# Antibody recognition of helices and loops on a SnoaL-like protein

A protein surface that mixes hydrocarbon, charged side chains and exposed backbone makes competing demands on a binder. Covering the nonpolar groups releases water, but any polar group covered along with them needs a new hydrogen-bond partner. An antibody Fv faced this problem on a SnoaL-like domain-containing protein from Actinomycetes.

Target sequence: MNEDHPAVRAGRASQAAASGHDKEAWLDLFAEDGVVEDPVGPSGFDPEGKGHHGREEIAAFYDKTIGVAESLEFRFGDGFACGNEVAFTGLIRTSIGGHIIDAEGVFTYKVDDAGKIVALRAFWEVDRAMATARPA

Starting design: VH: QVQLVQSGAEVKKPGSSVKVSCKASGYTSNHYASSWVRQAPGQGLEYLGYIILINGVANYNDKFKGRVTITADKSTSTAYMELSSLRSEDTAVYYCARNDLLSYYEDDFVWGQGTMVTVSS VL: DVVMTQSPLSLPVTLGQPASISCRSSQSLLNGNGNSSLYWFQQRPGQSPRRLIYKASNRFSGVPDRFSGSGSGTDFTLKISRVEAEDVGVYYCMQTLKANYTFGQGTKLEIK

Folding the sequences together gives this model.
């Protein structure tokens, strides 16, 4: 994997800022018109499945997810970089409410020419993740 | 907007069992736990346990020594708490509450109206 | 189990005056994100408990701003800046750091 690839660097920076609970650093990684879809499609996190667009909506998403997680651990394998995008496979291990939950899936990042994230798209199934829930 | 509606009051004899239902209206989320709490007359709140609705995994307060069983029917959005081998000290109001394990505080700890269970000879 | 201890257990207050309720845990409730896993609930006479505060200091939607929570780790405080008649009831803290959630004993607030 090319760790110098712009999308790979952006993905790794996103993971580090999220696991470190650094909201401003995480938000600064996004282009002004960036989008987060996590999970992709309609869900309790995004009832209409339209994504979180721009800094204000992405900040609200952070507050309801990363900001409430007691810890986040990214257990990703290699990234597959193509053009200005990367796909990671693996899982995100979250501690919340005295429980551990593993969201296994595919996590993609698309960047612009400045290396800012224009799209973060996470493919994971809520039912599958919840089936892993157990006391910490 | 989301509401938890519990089954009606019960009067039981010592040694019997009671099963209280808790039905959620207006929600389809699958990342909730149904938590159960009781309150004896004039006393504080006591946590009984929970069930994770999607996978049926339950966790119980050891104080009840296996007398409590919590189950769920995902198709009707209903959770159940059964307490067996009832004693007079089990007389209490039993509450269900929802726990959001993946989001956030807007839907966290919404409570049912409570179910009075009276255990008397 | 995490033991939650409230004080006072009975709190008579003159209408319009401030009230302060203490909650102490037997172990730190601080988690990896720097927040404390602590809730406050209000139970008015004859009613189910109602959520007030999450993460020690954050008000739930619809909770008046005269309610505030503070503290971190093991020591927490709920304050009501000016007590109103509708504030009569019992207040509980609860920890969610460990899955067997535990409550304080409750603090009964009454108008003097």
């Amino acid at each position: 994997m090319n760790e110098d690839h712009p999308a790979v660097r952006a993905g790794r920076a996103s993971q580090a800022a999220a696991s470190g609970h650094d909201k401003e650093a995480w938000l600064d990684l996004f282009a002004e018109d960036g989008v987060v879809e996590d999970p992709v499609g309609p869900s309790g996190f995004d009832p209409e499945g339209k994504g979180h667009h721009g800094r204000e909506e992405i900040a609200a998403f952070y507050d309801k997810t990363i900001g409430v997680a007691e810890s986040l651990e990214f257990r990703f394998g290699d990234g597959f970089a193509c053009g200005n995008e990367v796909a990671f496979t693996g899982l995100i291990r979250t501690s919340i409410g005295g429980h551990i939950i593993d969201a296994e899936g595919v996590f993609t990042y698309k960047v612009d020419d400045a290396g800012k994230i224009v799209a973060l798209r996470a493919f994971w199934e809520v039912d599958r993740a919840m089936a892993t829930a157990r006391p910490a | 907007q989301v509401q938890l509606v519990q089954s009606g009051a019960e009067v039981k004899k010592p040694g019997s069992s009671v099963k209280v239902s808790c039905k959620a209206s207006g929600y389809t989320s699958n990342h909730y736990a149904s938590s159960w709490v009781r309150q004896a007359p004039g006393q504080g709140l006591e946590y009984l346990g929970y069930i994770i609705l999607i996978n049926g995994v339950a966790n119980y307060n050891d104080k009840f020594k296996g007398r409590v069983t919590i189950t769920a029917d995902k198709s009707t959005s209903t959770a159940y708490m059964e307490l067996s081998s009832l004693r007079s000290e089990d007389t209490a109001v039993y509450y269900c509450a929802r726990n959001d394990l993946l989001s956030y505080y807007e839907d966290d700890f919404v409570w049912g109206q409570g179910t009075m269970v009276t255990v008397s000879s | 189990d995490v033991v939650m201890t409230q004080s006072p257990l009975s709190l008579p207050v003159t209408l319009g005056q401030p009230a302060s309720i203490s909650c102490r845990s037997s172990q730190s409730l601080l988690n990896g994100n720097g927040n404390s896993s602590l809730y406050w609930f209000q139970q008015r006479p004859g009613q189910s408990p109602r959520r007030l505060i999450y993460k020690a200091s954050n008000r739930f939607s619809g909770v008046p701003d005269r309610f505030s929570g503070s503290g971190s780790g093991t020591d927490f405080t709920l304050k009501i800046s000016r007590v109103e008649a509708e504030d009569v009831g019992v207040y509980y803290c609860m920890q969610t750091l460990k899955a067997n959630y535990t409550f304080g004993q409750g603090t009964k607030l009454e108008i003097k």

Nothing here was measured: the structures were computed, and every judgment of binding was inferred from them. Antibody residues carry the prefix H: or L: for the heavy or light chain, target residues carry none, and numbering is sequential along each chain.

In the starting model, the heavy chain lay against V126, D127, M130, A131 and A133, and also reached F45, V68 and H99. The light chain met H21 and E70 and made hydrogen bonds to the backbone of G67, A69, E70, G97 and G98. Each candidate was built from, and compared with, the working design, meaning the best one up to that point.

## The surroundings of D127 and E70

The first candidate, H:N30T, altered a CDR-H1 asparagine that had no consistent contact with the target. Predicted binding was essentially unchanged, and the substitution was not kept. The threonine only grazed D127, probably too lightly to matter.

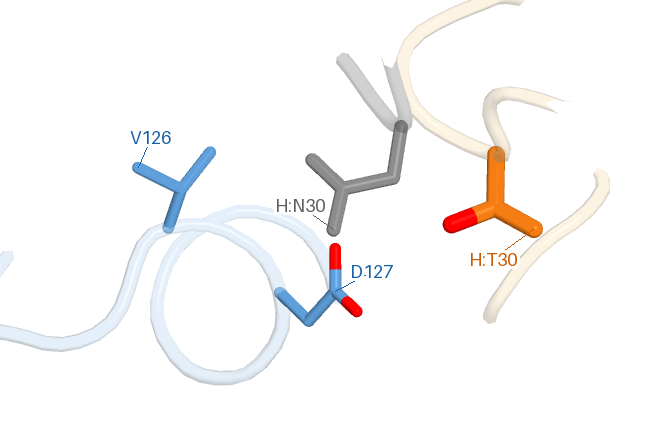
H:N30T is shown near target V126 and D127, with the old side chain gray, the new one orange and the target residues blue. In every panel, a dashed line is a polar contact in that particular model; the text goes by what most predictions agree on, which may be fewer bonds.

H:I54Y replaced a CDR-H2 isoleucine that rested on D127 and M130. It was predicted to leave binding about the same, so the isoleucine stayed. Tyrosine covered both residues and reached A131, while H:Y104 lost its contact with F45 and L:T96 its backbone hydrogen bond to G98. The gain and the losses may have offset each other.

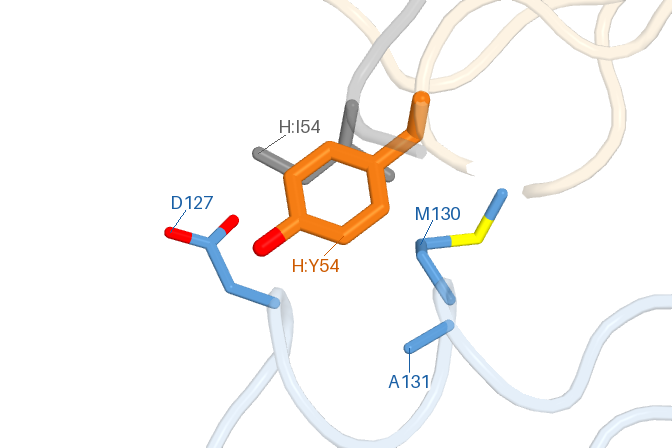
H:I54Y is shown with target D127, M130 and A131.

In CDR-L1, L:S37E changed a serine that lay just within reach of E70. This was predicted to impair binding and was discarded. The glutamate brushed V68 and L:N33 gained a hydrogen bond to H21, but H:Y105 left V68 and the bond between L:T96 and G98 disappeared. A longer, negatively charged side chain was probably a poor neighbor for the acidic E70.

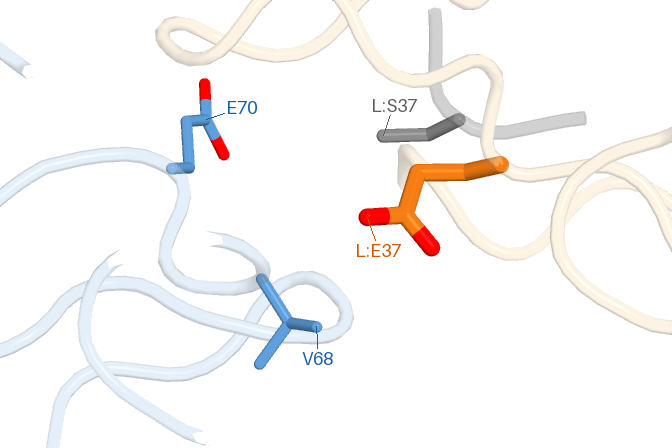
L:S37E is shown beside target V68 and E70.

H:N30K put a positive charge in place of the unengaged CDR-H1 asparagine. No appreciable change in binding was predicted, and the starting design stood. The lysine did form a salt bridge with D127, but an exposed ion pair often barely repays the cost of shedding water and ordering a flexible side chain, which may have been the case here.

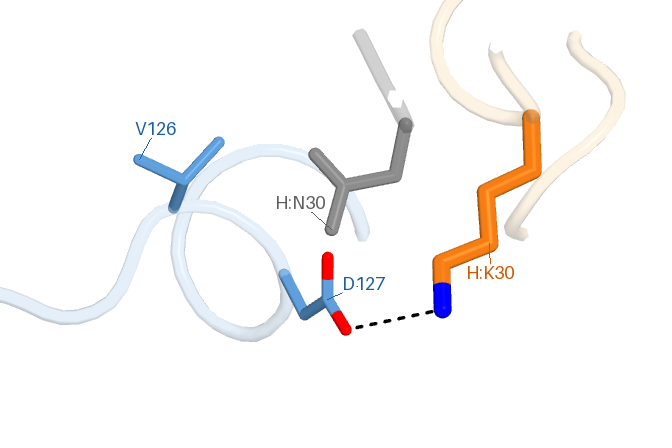
H:N30K is shown with target V126 and D127.

L:N31V exchanged a CDR-L1 asparagine lying against E70 for a nonpolar residue of similar size. It was predicted to improve binding greatly, and this candidate became the working design. Valine lay against the same glutamate, so the contacts alone did not explain the gain. Its branched side chain may have suited the methylene groups of E70, or steadied the loop that paired with the target backbone.

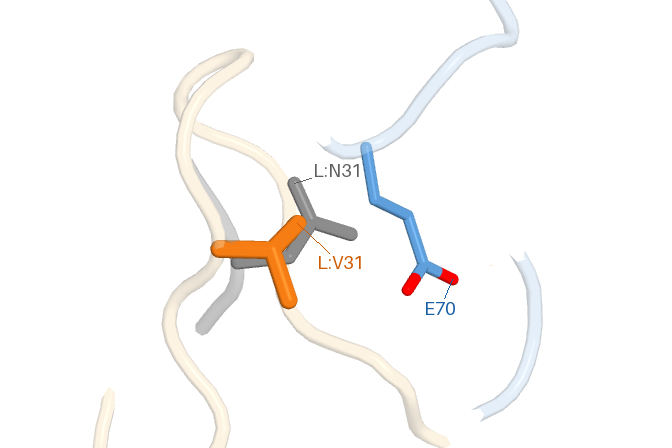
L:N31V is shown against target E70.

## The CDR3 loops and their neighbors

H:L102A/L:N33S/L:S37Y changed both chains. H:L102 had leaned on M130, and L:S37 by now had a hydrogen bond to E70. L:N33 had touched H21 and bonded to the backbone of G67, A69 and E70. The combination was predicted to impair binding and was dropped.

Alanine only skimmed I96, I101 and M130, and the new serine retained just the bond to G67. Tyrosine bonded to the V68 backbone and lay against V68, I96 and G97. CDR-H2 gained contacts with H99, R134 and P135, while losses elsewhere included the backbone bond from L:G32 to E70. Erosion of the network around E70 was a plausible cause, though no single substitution could be blamed.

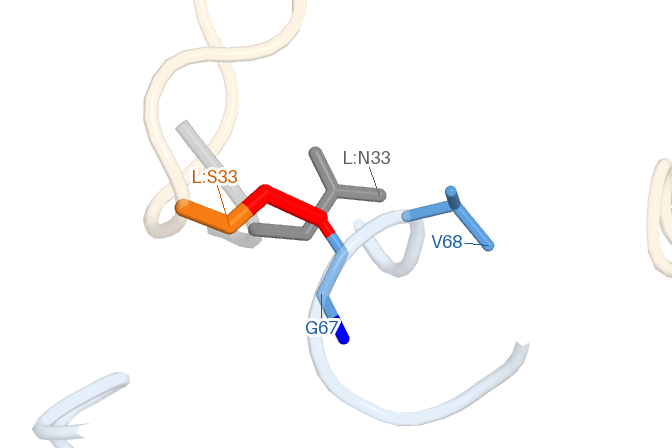
L:N33S is shown with target G67 and V68, with the old binder superimposed on the new pose.

L:N100I replaced a CDR-L3 asparagine that made no lasting contact with the target. Binding was predicted to improve, and the substitution was carried forward. Isoleucine made no lasting contact either, so the interface offered no direct explanation. An effect on the shape of the loop was one possibility.

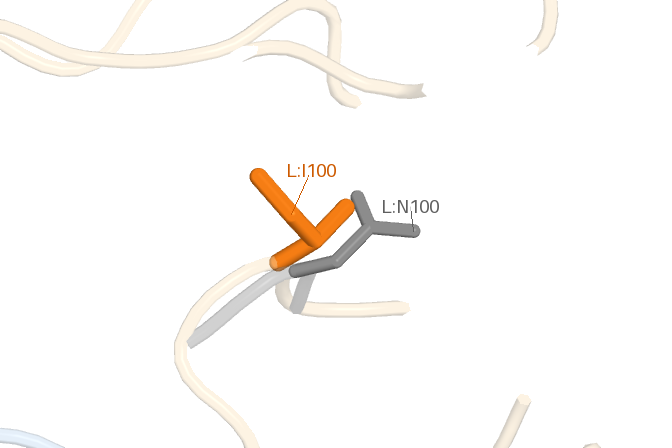
L:N100I is shown with no target residue close enough to be drawn.

## CDR-H2 and the light-chain contacts

H:I54N placed an amide where isoleucine had covered D127 and M130. The change was predicted to impair binding and was not adopted. Asparagine still touched M130 and made a hydrogen bond to D127, and H:N55 gained one to the M130 backbone, but L:N33 lost its bonds to the backbone of G67 and V68. Since tyrosine had been tolerated here, nonpolar surface seemed more valuable than an added polar bond.

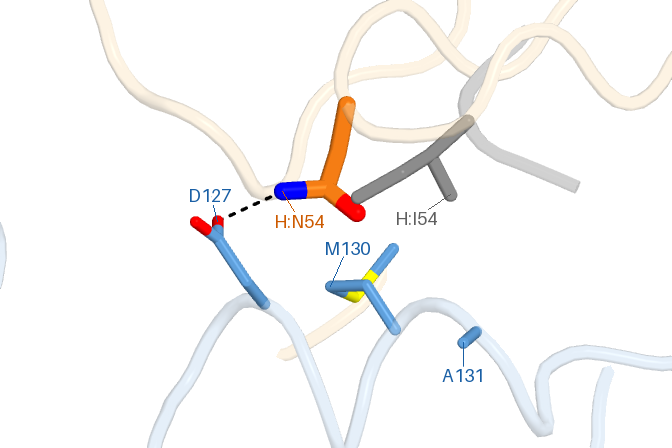
H:I54N is shown among target D127, M130 and A131.

H:Y32F/H:Y50W/L:V31L kept each residue within its chemical family. H:Y32 had no regular target partner, H:Y50 both pressed against H99 and hydrogen-bonded to it, and L:V31 rested on E70. Together the substitutions were predicted to impair binding severely, and none was kept.

Phenylalanine remained unengaged, while tryptophan touched H99 and P135 without the hydrogen bond. Leucine still met E70, but L:N33 and L:S37 lost their bonds to that residue, and H:Y105 left V68. The missing bond to H99 or a disturbed CDR-L1 could have been responsible, and this candidate did not separate them.

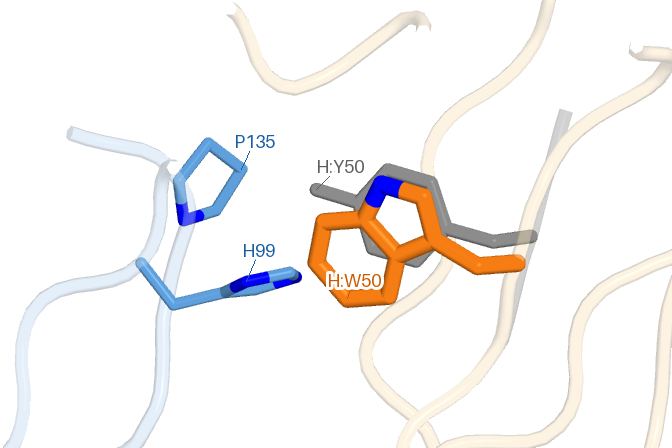
H:Y50W is shown with target H99 and P135.

L:T96Y enlarged a CDR-L3 residue whose backbone was hydrogen-bonded to that of G98. It was predicted to impair binding, so threonine remained. Tyrosine lacked that bond and made only glancing contact with E70, G97 and G98. Also gone were the bonds from L:N33 to the V68 backbone and from L:S37 to E70, along with the packing of L:Y101 against G97. The ring may have prevented the close approach that backbone pairing requires.

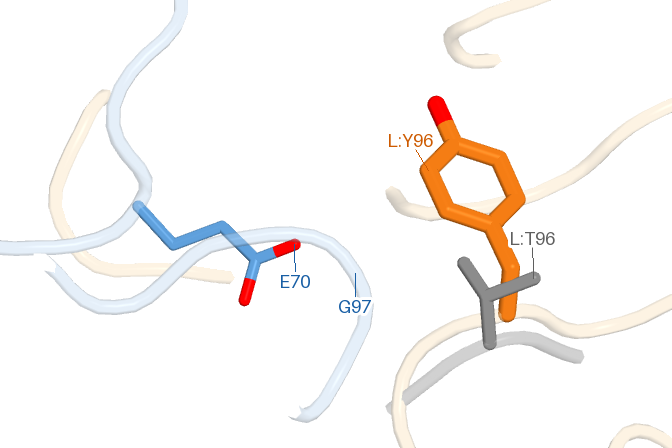
L:T96Y is shown near target E70 and G97.

H:I54M/L:K55V/L:Y101H involved the isoleucine over D127 and M130, a CDR-L2 lysine that grazed V68, and a tyrosine that lay against G97 and bonded to its backbone. A large impairment of binding was predicted, and the candidate was set aside.

Methionine kept both of the isoleucine's partners, but valine had no stable contact and histidine scarcely reached G97. H:L102 gained I101, whereas H:H31 lost a hydrogen bond to D127 and L:N33 lost one to V68. Histidine may have been too short to do the tyrosine's job, although its effect was not isolated.

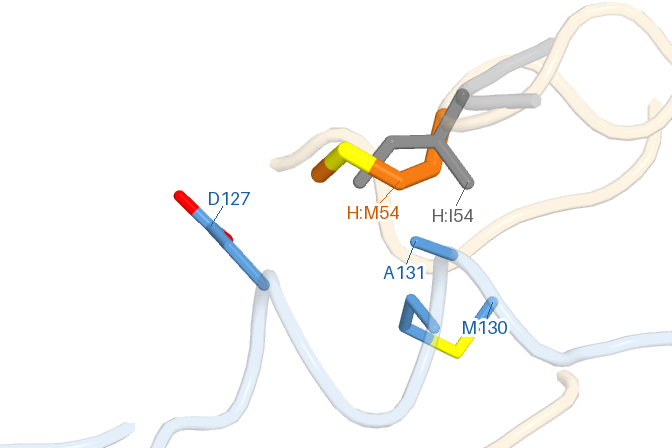
H:I54M is shown with target D127, M130 and A131.

## The heavy-chain face over H99 and M130

In H:H31Y/H:A33I/H:S103N, only the histidine had been engaged, touching V126 and M130 and hydrogen-bonding to D127. This set was predicted to improve binding, and all three substitutions entered the working design.

Tyrosine preserved the histidine's interactions and also packed against D127. Isoleucine reached H99, and asparagine lightly touched K64. In CDR-H3, H:L101 traded H99 and M130 for I101, H:L102 left M130 and gained G44, and H:Y104 gained I96. Fuller coverage by CDR-H1 may have let CDR-H3 settle elsewhere, but the credit belonged to the set as a whole.

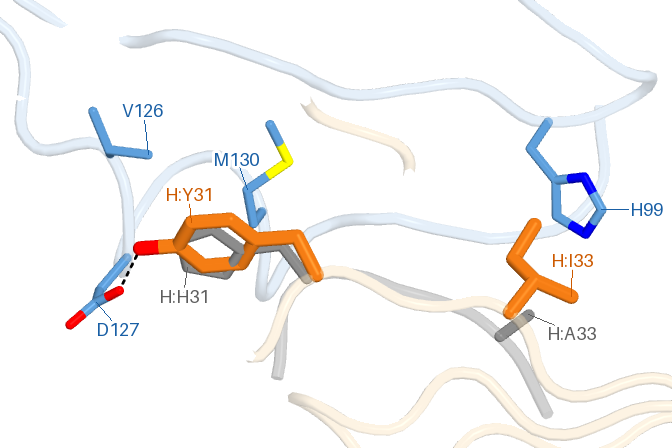
H:H31Y and H:A33I are shown with target H99, V126, D127 and M130.

H:N55T/H:N59Y/H:Y105V spanned CDR-H2 and CDR-H3. H:N55 had touched A131 and bonded to the backbone of A131 and A133, H:N59 had brushed P135, and H:Y105 had rested on V68. Predicted binding hardly moved, and the working design was retained.

Threonine stayed against A131 without the hydrogen bonds, the new tyrosine settled on P135, and valine no longer held V68. The CDR-H3 contact shifts seen in the preceding candidate were reversed. Better packing on the proline might have compensated for the losses.

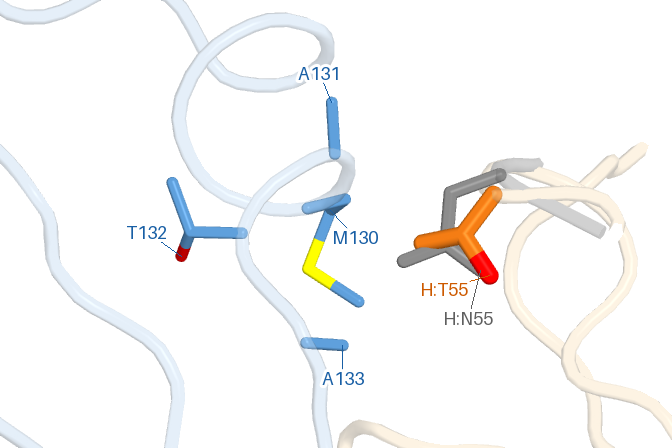
H:N55T is shown alongside target M130, A131, T132 and A133.

H:Y31M removed the ring that covered V126, D127 and M130 and hydrogen-bonded to D127. Methionine was predicted to impair binding, and tyrosine was kept. The new side chain touched V126 and M130 but not D127. H:L101 regained H99 and M130 and L:N33 bonded to the G67 backbone, while H:L102, H:Y104 and H:Y105 lost G44, I96 and V68, respectively. The position appeared to favor a ring with a hydrogen-bond donor, which both histidine and tyrosine supplied.

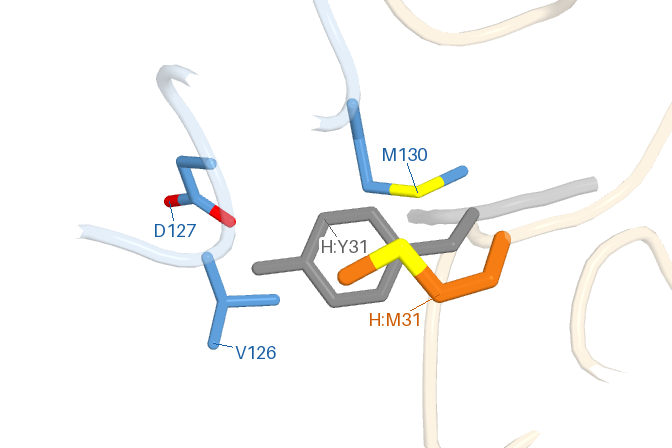
H:Y31M is shown with target V126, D127 and M130.

## The whole interface

The best design overall carried H:H31Y/H:A33I/H:S103N/L:N31V/L:N100I. These substitutions were predicted to improve binding greatly over the start, and the interface was modelled with confidence.

Final design: VH: QVQLVQSGAEVKKPGSSVKVSCKASGYTSNYYISSWVRQAPGQGLEYLGYIILINGVANYNDKFKGRVTITADKSTSTAYMELSSLRSEDTAVYYCARNDLLNYYEDDFVWGQGTMVTVSS VL: DVVMTQSPLSLPVTLGQPASISCRSSQSLLVGNGNSSLYWFQQRPGQSPRRLIYKASNRFSGVPDRFSGSGSGTDFTLKISRVEAEDVGVYYCMQTLKAIYTFGQGTKLEIK

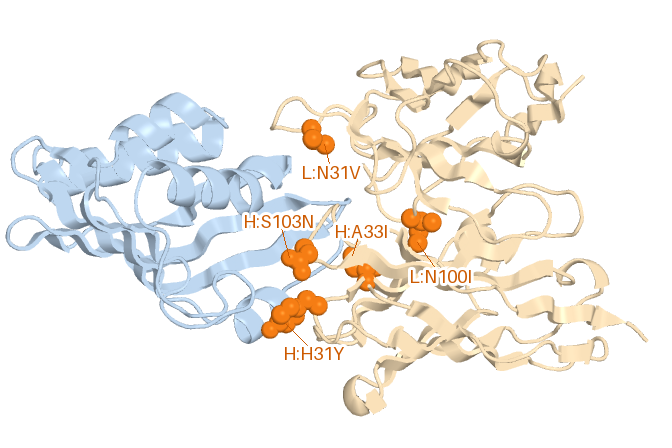
The final complex is shown with the target pale blue, the binder pale orange and the side chains that differ from the start as orange spheres.

On the light chain, the predictions favored a compact nonpolar residue against E70, with L:V31 giving the clearest single gain. Around it, the best model retained L:G32, L:N33 and a small L:S37 for hydrogen bonds to the E70 segment, while L:T96 and L:Y101 held the backbone of G98 and G97. The nonpolar L:I100 was favored despite having no steady target partner.

On the heavy chain, the predictions favored nonpolar coverage combined with well-placed hydrogen bonds: H:Y31 and H:I54 over D127 and M130, and, on evidence from combined substitutions only, H:I33 and H:Y50 at H99. CDR-H3 added leucine and tyrosine packing on F45, V68, I96 and I101, and a salt bridge from H:E106 to K64.

The predictions disfavored an acid at L:S37, a bulky ring at L:T96, a small amide at H:I54 and methionine at H:Y31, as well as combinations that stripped hydrogen bonds from E70 or G97. A new salt bridge or hydrogen bond to D127 was not enough by itself to improve predicted binding.